Biochemist: The target is a BolA family transcriptional regulator from Gammaproteobacteria, possibly a single domain of it: MDPQQIEAILNDNLPLSFVKADGDGSHFQVIAVGDCFDGVSRIKKQKMIYGPLQEHISSGALHALTIKTFTEAQWQKDKKLMFPDLG

The starting binder is a nanobody: QVQLQESGGGLVQAGDSLRLSCAASGRTSSIDTMGWFRQAPGKEREFVAASGFLTFYADSVKGRFTISRNNAKNTVYLQMNSLKPEDTAVYYCVASETTFFNSPDNPEEYPYWGQGTQVTVSS

Predicted starting complex, target first:
């Protein structure tokens, strides 16, 4: 499984304004931005992201994932401080 | 920076129970997984259990040990029942920001480690 597959799956299943995945084939890091996360609990955010990925989790193609979610407002406020290399 | 502080270790007899606790402090909001490793003298660190999105146990402790967590207190617990002399080790609390979907049994999976607490099980 590669990062571009993760990005495609999340974009197809969630109303995201931005998604970026990186990884080495085993461990992946994901940034997901969208107002669908506004007011949503941590547990519900996990279900929203892991649900679309469930087939790959069950098959063992996805071992480990680090996820950061943002609303659009949070992203505009935090992106330069937290992720200075992202455009 | 995350700091982990274990407590609850001690000397017990075979067949006894013991409960370990580990409190996380510092920048804990990003921690997803907390768990336990152990190391007996002269041996490599061995995975015991992890609690996060999923819960994992080493085969050697399944059915005897239970991991649990109080997220409001950033605290993980290890209930150890039916202890055996083979369970004698230093027990380390571990933490990671990573969500694991398969057993996270490699020590390199965890950037944060406690100082360890000794558990000694005599026959």
């Amino acid at each position: 499984m590669d990062p571009q597959q993760i990005e495609a799956i999340l974009n197809d299943n969630l109303p995201l304004s931005f998604v970026k995945a990186d990884g080495d084939g085993s461990h992946f890091q994901v940034i997901a931005v969208g107002d669908c996360f506004d007011g949503v609990s941590r547990i519900k955010k996990q279900k929203m992201i892991y649900g679309p990925l469930q087939e790959h989790i069950s098959s063992g193609a996805l071992h480990a994932l680090t996820i950061k979610t943002f609303t659009e407002a949070q992203w505009q406020k935090d992106k330069k401080l937290m992720f200075p290399d992202l455009g | 920076q995350v700091q982990l502080q274990e407590s609850g270790g001690g000397l017990v007899q075979a067949g006894d129970s013991l409960r370990l606790s580990c409190a996380a402090s510092g920048r804990t909001s990003s921690i997803d997984t907390m768990g336990w490793f152990r190391q007996a003298p002269g041996k490599e660190r061995e995975f015991v259990a992890a609690s996060g999105f999923l819960t994992f146990y080493a085969d050697s402790v399944k059915g005897r040990f239970t991991i649990s967590r109080n997220n409001a207190k950033n605290t993980v617990y290890l209930q150890m029942n039916s202890l055996k002399p083979e369970d004698t080790a230093v027990y380390y609390c571990v933490a990671s920001e990573t969500t694991f979907f398969n057993s996270p049994d490699n020590p390199e999976e965890y950037p944060y480690w406690g100082q360890g607490t000794q558990v000694t099980v005599s026959s």

With residues numbered sequentially along each chain, how does it sit?

Structural biologist: Its CDR3 pairs backbone to backbone with target His63 and Leu65, on a strand, while Phe101 lies between that strand and target Tyr50 and Ile57. CDR2's Phe53 rests on target Gln46 and Tyr50, and CDR1's Asp32 forms a salt bridge with target Arg42. All structures and binding effects here are computed, not measured.

Biochemist: The first candidate has Asp32→Glu and Phe100→Trp. Asp32 bonds to target Arg42 and Gln46, and Phe100 touches target Ala64. Is binding better?

Structural biologist: Not better; it's predicted to be about unchanged. Both replacements keep the same partners, so the extra size apparently adds little.

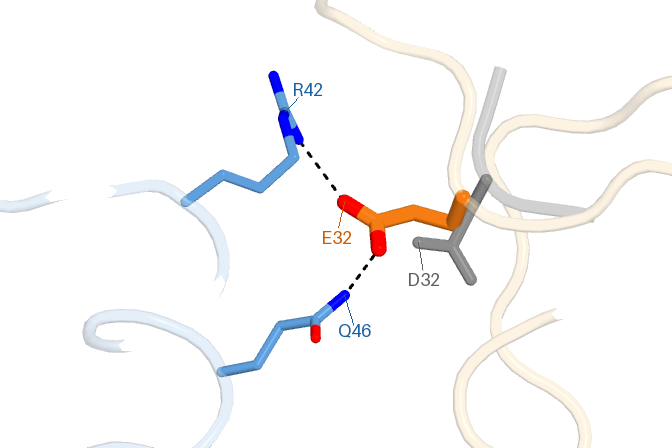
Asp32→Glu beside target Arg42 and Gln46, with the old side chain gray, the new one orange and target residues blue. The close-ups each come from a single predicted structure, whose polar contacts are dashed; only those that persist from model to model count as bonds in the text.

Biochemist: Could Phe53→Leu, Glu97→Lys and Ser103→Thr boost affinity? Phe53 lies against the target helix, while the others graze target Thr66 and His63, respectively.

Structural biologist: No, predicted binding stays level. Leu53 keeps target Tyr50 but loses Gln46, the other two remain marginal, and Phe100 picks up target His63. Position 53 seems not to require a ring.

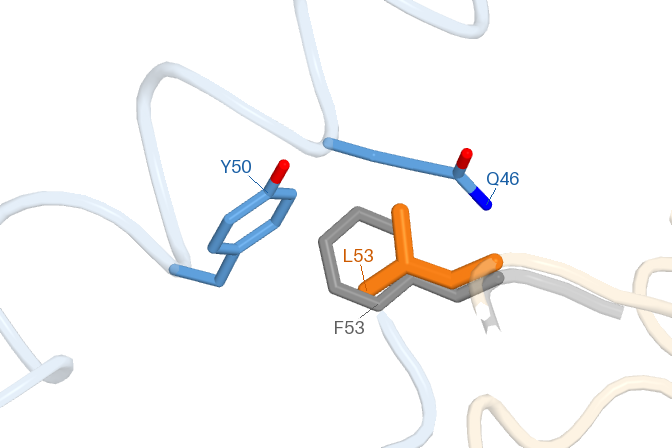
Phe53→Leu with target Gln46 and Tyr50.

Biochemist: Take Asp32→His, Glu97→Lys and Phe101→Leu. Besides the salt bridge and the glancing contact, that involves Phe101's packing on target Tyr50, Ile57, Leu62, His63 and Leu65. Would switching improve our hit?

Structural biologist: No, a large predicted setback, with no reliable placement on the target. Lys97 was tolerated before, so I suspect the lost acid at 32 or the lost ring at 101.

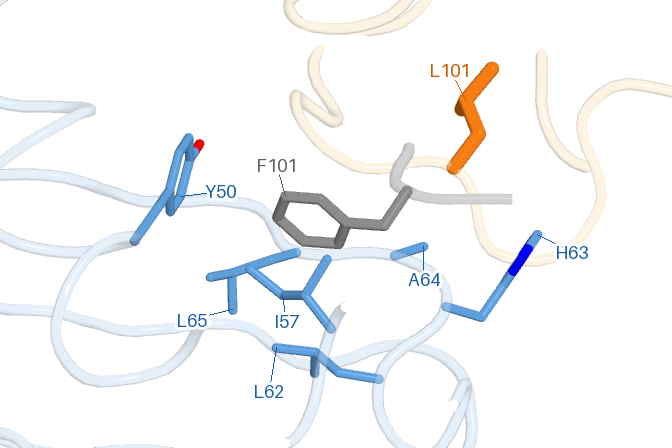
Phe101→Leu, overlaid on the earlier design's pose, amid target Tyr50, Ile57 and Leu62 to Leu65.

Biochemist: Thr98 hydrogen-bonds to target Thr66 and, like Phe100, touches target Ala64. Is binding better after Thr98→Val, Phe100→Ile and Phe101→Thr?

Structural biologist: It's predicted to be far worse, and the docking is uncertain. Valine lacks the hydroxyl and two rings disappear, so several losses could contribute.

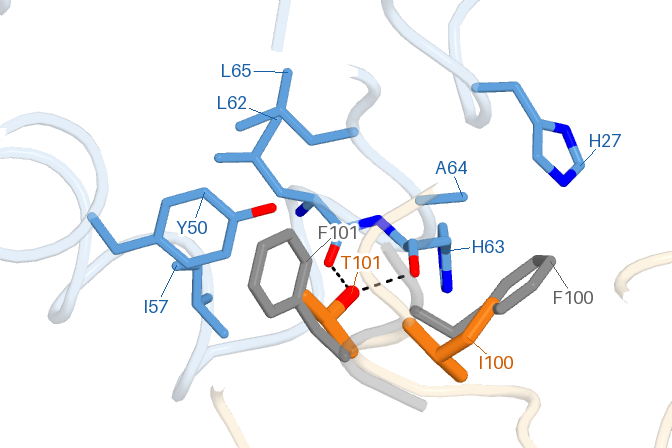
Phe101→Thr and Phe100→Ile near target Tyr50, Ile57, His63 and Ala64.

Biochemist: Could Ser30→Asp, Asn102→Gln and Glu109→Arg strengthen binding? Ser30 has no steady partner, Asn102 leans on target His63, and Glu109 hydrogen-bonds to target His27 and His63.

Structural biologist: Yes, the prediction improves, and this becomes the working design. Asp30 brushes target Arg42, and Gln102 hydrogen-bonds to target His63, including backbone to backbone. Arg109 lies against target His27 and forms a salt bridge with Asp24, while the binder's Glu97 gains one with target Lys68. Better charge pairing plausibly helps, though no substitution is isolated.

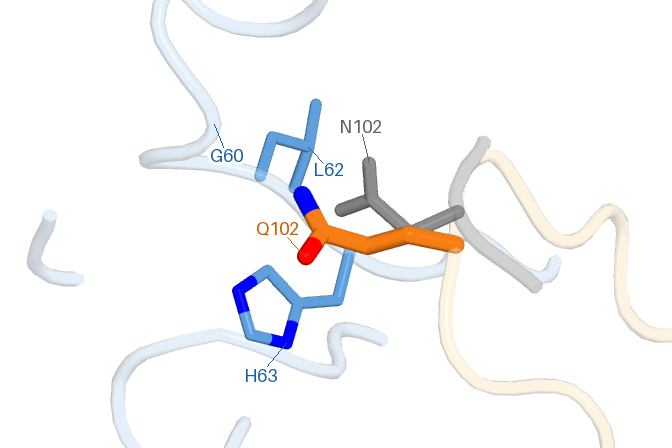
Asn102→Gln beside target Gly60, Leu62 and His63.

Biochemist: Would Phe53→Trp with Phe101→Leu improve on that? Both old rings contact target Tyr50.

Structural biologist: No, it's a severe setback in the model, leaving no trustworthy arrangement. Leucine may underfill the space at 101, or tryptophan may crowd the helix.

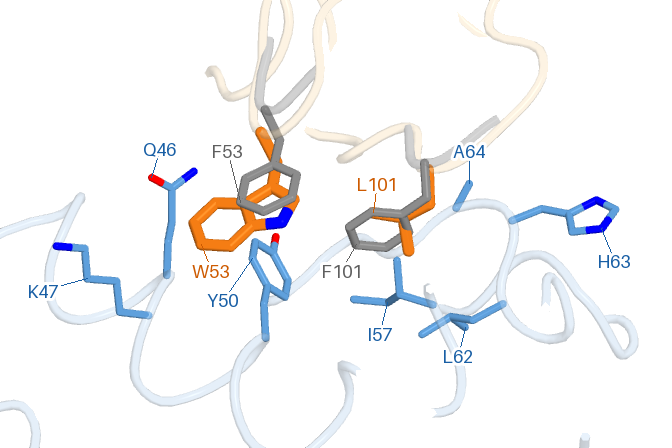
Phe101→Leu and Phe53→Trp around target Gln46, Tyr50, Ile57 and His63.

Biochemist: Next come Asp30→Thr, Phe100→Leu and Phe101→Tyr, at the light touch on target Arg42, the contact with target Ala64 and the site between helix and strand. Is binding better?

Structural biologist: No, it's computed to be much worse, without a dependable pose. Tyrosine's hydroxyl may suit those largely nonpolar surroundings poorly, but the other substitutions could share the blame.

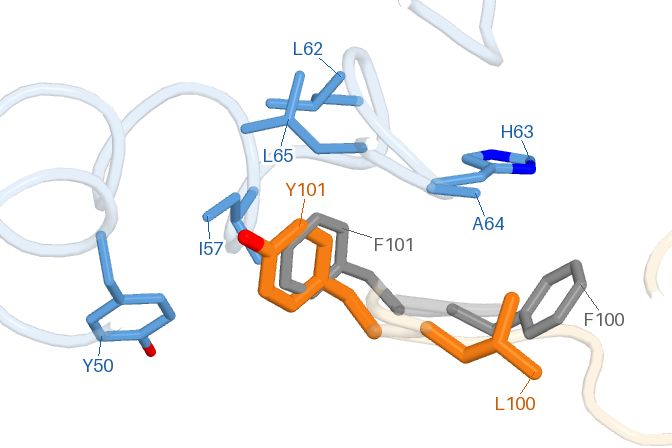
Phe101→Tyr and Phe100→Leu near target Tyr50, Ile57 and Ala64.

Biochemist: Could Asp30→Asn, Phe53→Tyr and Phe100→Leu raise affinity? The old residues meet target Arg42, Tyr50 and Ala64, respectively.

Structural biologist: No, they likely reduce predicted binding. Asn30 makes a backbone hydrogen bond to target Arg42 and Tyr53 stays on target Tyr50, but Leu100 only skims the strand. Although Thr98 gains target His27, Arg109 leaves it, and the salt bridges from Glu97 and Arg109 vanish. Perhaps Phe100 helps position CDR3.

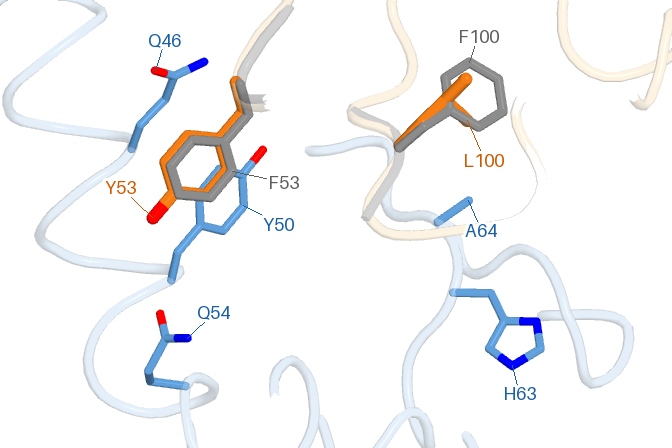
Phe53→Tyr and Phe100→Leu with target Gln46, Tyr50, His63 and Ala64.

Biochemist: Would Thr98→Gly, Gln102→Leu and Arg109→Leu give us a better hit? Those residues currently bond to target Thr66, His63 and Asp24, in that order.

Structural biologist: No, the predicted setback is large, and the binder has no convincing position. Three polar side chains go at once, and glycine may loosen the loop.

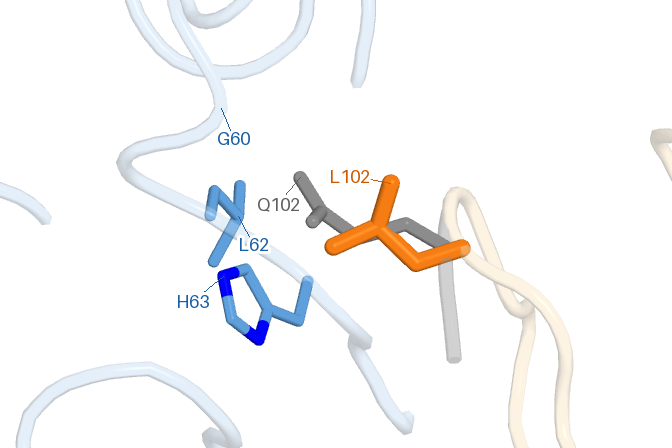
Gln102→Leu beside target Gly60, Leu62 and His63.

Biochemist: Glu97 pairs with target Lys68, Thr98 with target Thr66, and Phe101 sits against target Tyr50 and Ile57. Is binding better with Glu97→Leu, Thr98→Asp and Phe101→Trp?

Structural biologist: Far worse, by prediction, with the complex unresolved. Tryptophan may be too bulky, and leucine cannot keep the salt bridge.

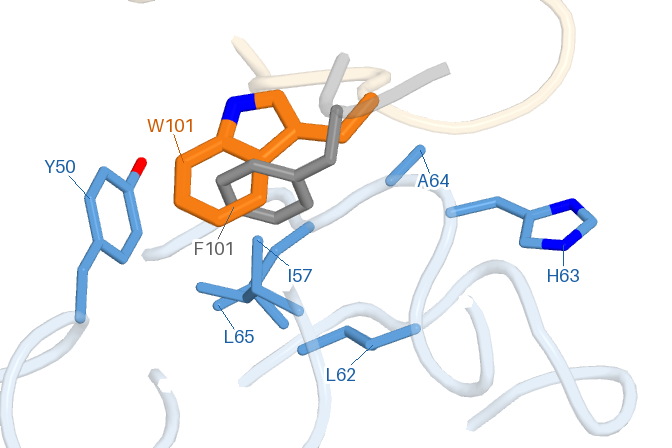
Phe101→Trp, superimposed on the earlier design's pose, amid target Tyr50, Ile57 and Leu62 to Leu65.

Biochemist: Could Ser29→Trp, Phe101→Ile and Arg109→Gln boost binding? Ser29 grazes target Arg42, Phe101 occupies its usual site, and Arg109 meets target Asp24 and His27.

Structural biologist: No, expected binding falls sharply, and no credible pose emerges. Branched isoleucine may fit poorly where a flat ring did, though the added bulk at 29 and lost charge at 109 complicate that reading.

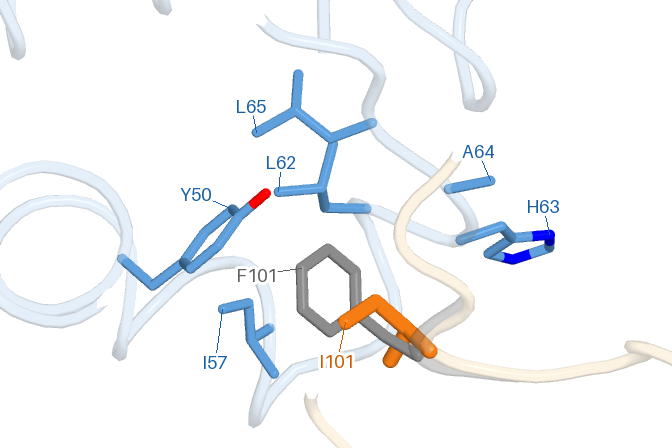
Phe101→Ile among target Tyr50, Ile57, His63 and Leu65.

Biochemist: Ser29 is at the edge of target Arg42, and Phe53 on target Tyr50. Would adopting Ser29→Gly and Phe53→Tyr improve our hit?

Structural biologist: Yes, a predicted improvement, so both enter the working design. The contacts are essentially unchanged and don't explain it. Tyr53 also appeared in a weaker candidate, so its effect may depend on the accompanying substitutions.

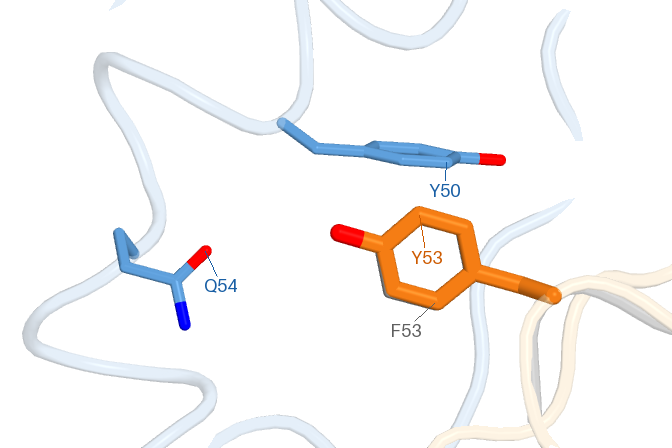
Phe53→Tyr beside target Tyr50 and Gln54.

Biochemist: Is binding better after Asp32→Gln and Arg109→Leu? Asp32 engages target Arg42 and Gln46, and Arg109 target Asp24 and His27.

Structural biologist: Not better; the prediction is about the same, so the working design stands. Gln32 just reaches target Gln46, and Leu109 has no steady partner. Tyr53 gains target Gln46, while the binder's Arg69 comes near the like-charged target Arg42. Neither salt bridge appears essential, which shifts suspicion in the earlier Leu109 candidate toward Gly98 or Leu102.

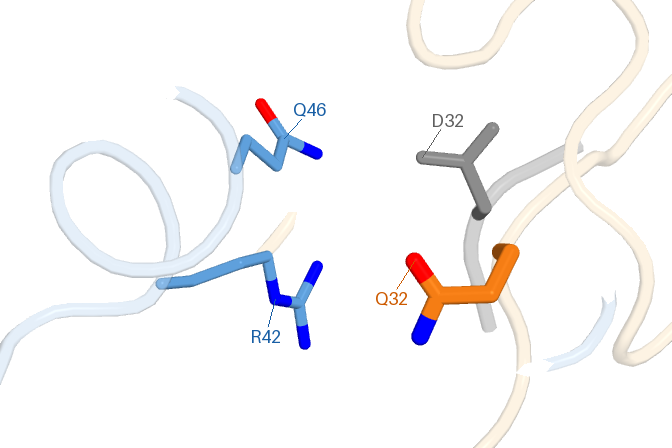
Asp32→Gln with target Arg42 and Gln46.

Biochemist: Could Phe101→Asn and Gln102→Tyr increase affinity? Both old residues pair with the backbone of target His63, and Phe101 also packs against the helices.

Structural biologist: No, modelled binding drops steeply, and the placement is unreliable. Small, polar asparagine probably cannot replace the ring's packing, and tyrosine may disturb the bonds at 102.

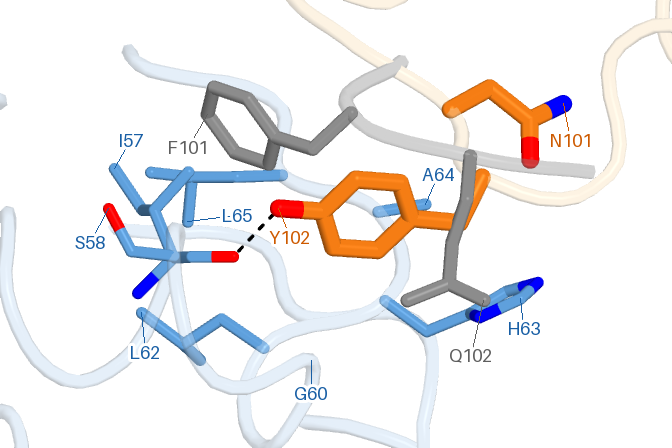
Phe101→Asn and Gln102→Tyr near target Ile57, Leu62, His63 and Leu65.

Biochemist: Would Asp30→Phe and Phe101→Val be an upgrade? Asp30 lightly touches target Arg42, while Phe101 spans helix and strand.

Structural biologist: No, a major predicted setback, with no well-defined complex. Valine is hydrophobic but probably too short to span that gap; Phe30's share is unknown.

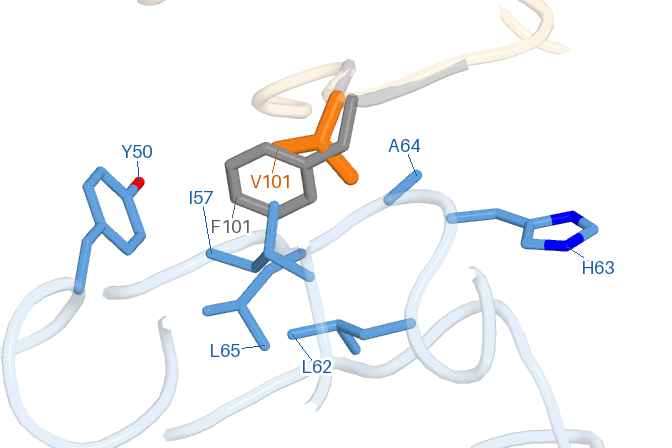
Phe101→Val amid target Tyr50, Ile57 and Leu62 to Leu65.

Biochemist: Now Ile31→Val, Tyr53→Glu and Thr99→Ile. Ile31's backbone bonds to target Arg42, and Tyr53 rests on target Tyr50. Thr99 touches and hydrogen-bonds to that tyrosine, besides pairing with target Leu65. Is binding better?

Structural biologist: Better, yes, in the prediction, and all three carry forward. Ile99 keeps the backbone pairing and packs against target Gln46 and Tyr50, while Glu53 touches Tyr50 and supplies the hydrogen bond. Val31 only brushes target Arg42, which now bonds to Gly29's backbone, and Phe101 loses target Leu62. Positions 53 and 99 seem to trade polar and nonpolar roles, though neither can be credited alone.

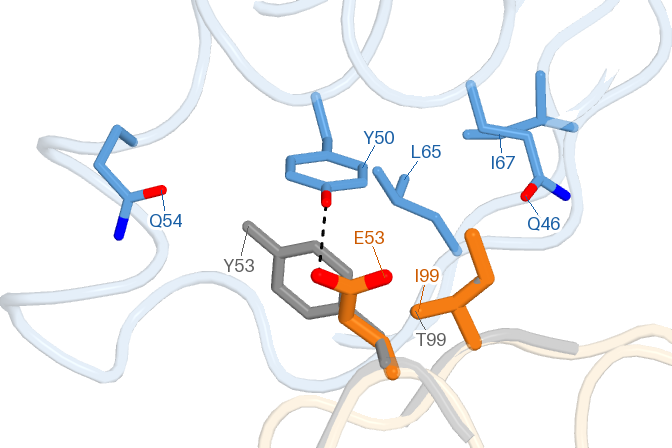
Thr99→Ile and Tyr53→Glu with target Gln46, Tyr50 and Leu65.

Biochemist: Could Val31→Ile, Ile99→Phe and Phe101→Tyr boost binding? Val31 skims target Arg42, and the other two both contact target Tyr50.

Structural biologist: No, predicted binding is greatly reduced. Ile31 remains peripheral, the backbone pairing survives, and Asp30 gains a salt bridge with target Arg42. But Phe99, Tyr101 and Glu53 all lose their packing on target Tyr50, suggesting that the larger side chains spoil the fit there.

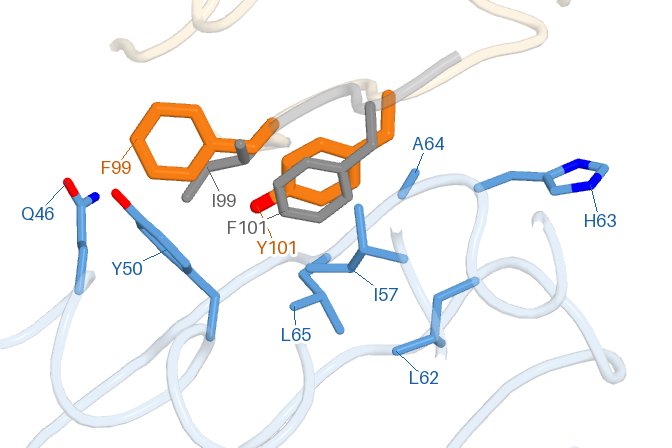
Phe101→Tyr and Ile99→Phe around target Gln46, Tyr50, Ile57 and Leu65.

Biochemist: Would exchanging the working design for one with Ile99→Thr and Phe101→Thr help? Both old residues touch target Tyr50 and pair with the strand.

Structural biologist: No, it's a large computed setback, and the binding mode is uncertain. Thr99 served in earlier designs, so losing the ring at 101 is the likelier cause.

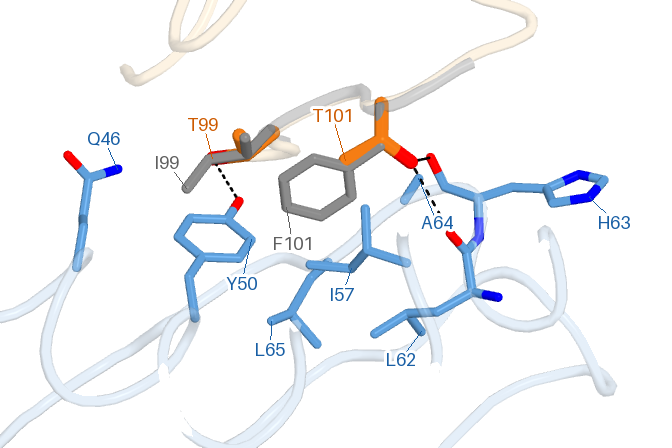
Phe101→Thr and Ile99→Thr near target Gln46, Tyr50, Ile57 and Leu65.

Biochemist: Which design is best overall?

Structural biologist: The one with Ser29→Gly, Ser30→Asp, Ile31→Val, Phe53→Glu, Thr99→Ile, Asn102→Gln and Glu109→Arg. It is predicted to bind far better than the start, with a confidently modelled interface: QVQLQESGGGLVQAGDSLRLSCAASGRTGDVDTMGWFRQAPGKEREFVAASGELTFYADSVKGRFTISRNNAKNTVYLQMNSLKPEDTAVYYCVASETIFFQSPDNPERYPYWGQGTQVTVSS

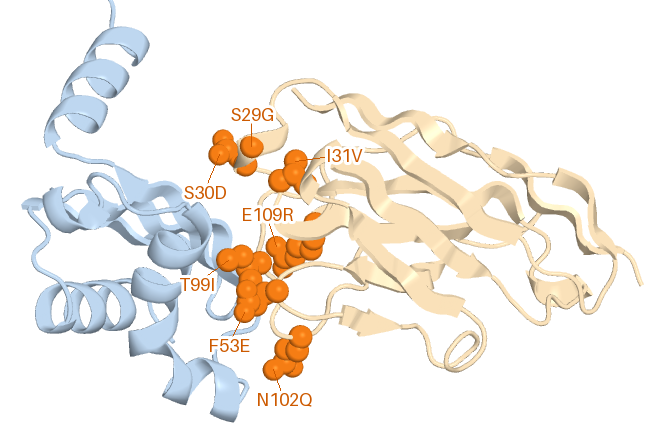
The whole final complex, target pale blue and binder pale orange, with side chains that differ from the start as orange spheres.

Biochemist: What does this target want from a binder?

Structural biologist: The predictions favor a CDR3 paired with the backbone of target His63 and Leu65, with phenylalanine at 101. Every candidate replacing it, whether with something smaller, larger or more polar, fares far worse, although each also carries other substitutions. Around target Tyr50, they favor isoleucine at 99 together with a hydrogen-bonding glutamate at 53. Along the strand, they favor Thr98 for target Thr66, an aromatic ring at 100 over target Ala64, and Gln102 for target His63.

At the edges, the best model matches charges: Asp32, Glu97 and Arg109 face target Arg42, Lys68 and Asp24, respectively, though the first and last seem negotiable. The predictions argue chiefly against replacing Phe101, crowding target Tyr50, or stripping the polar side chains from 98 and 102 together.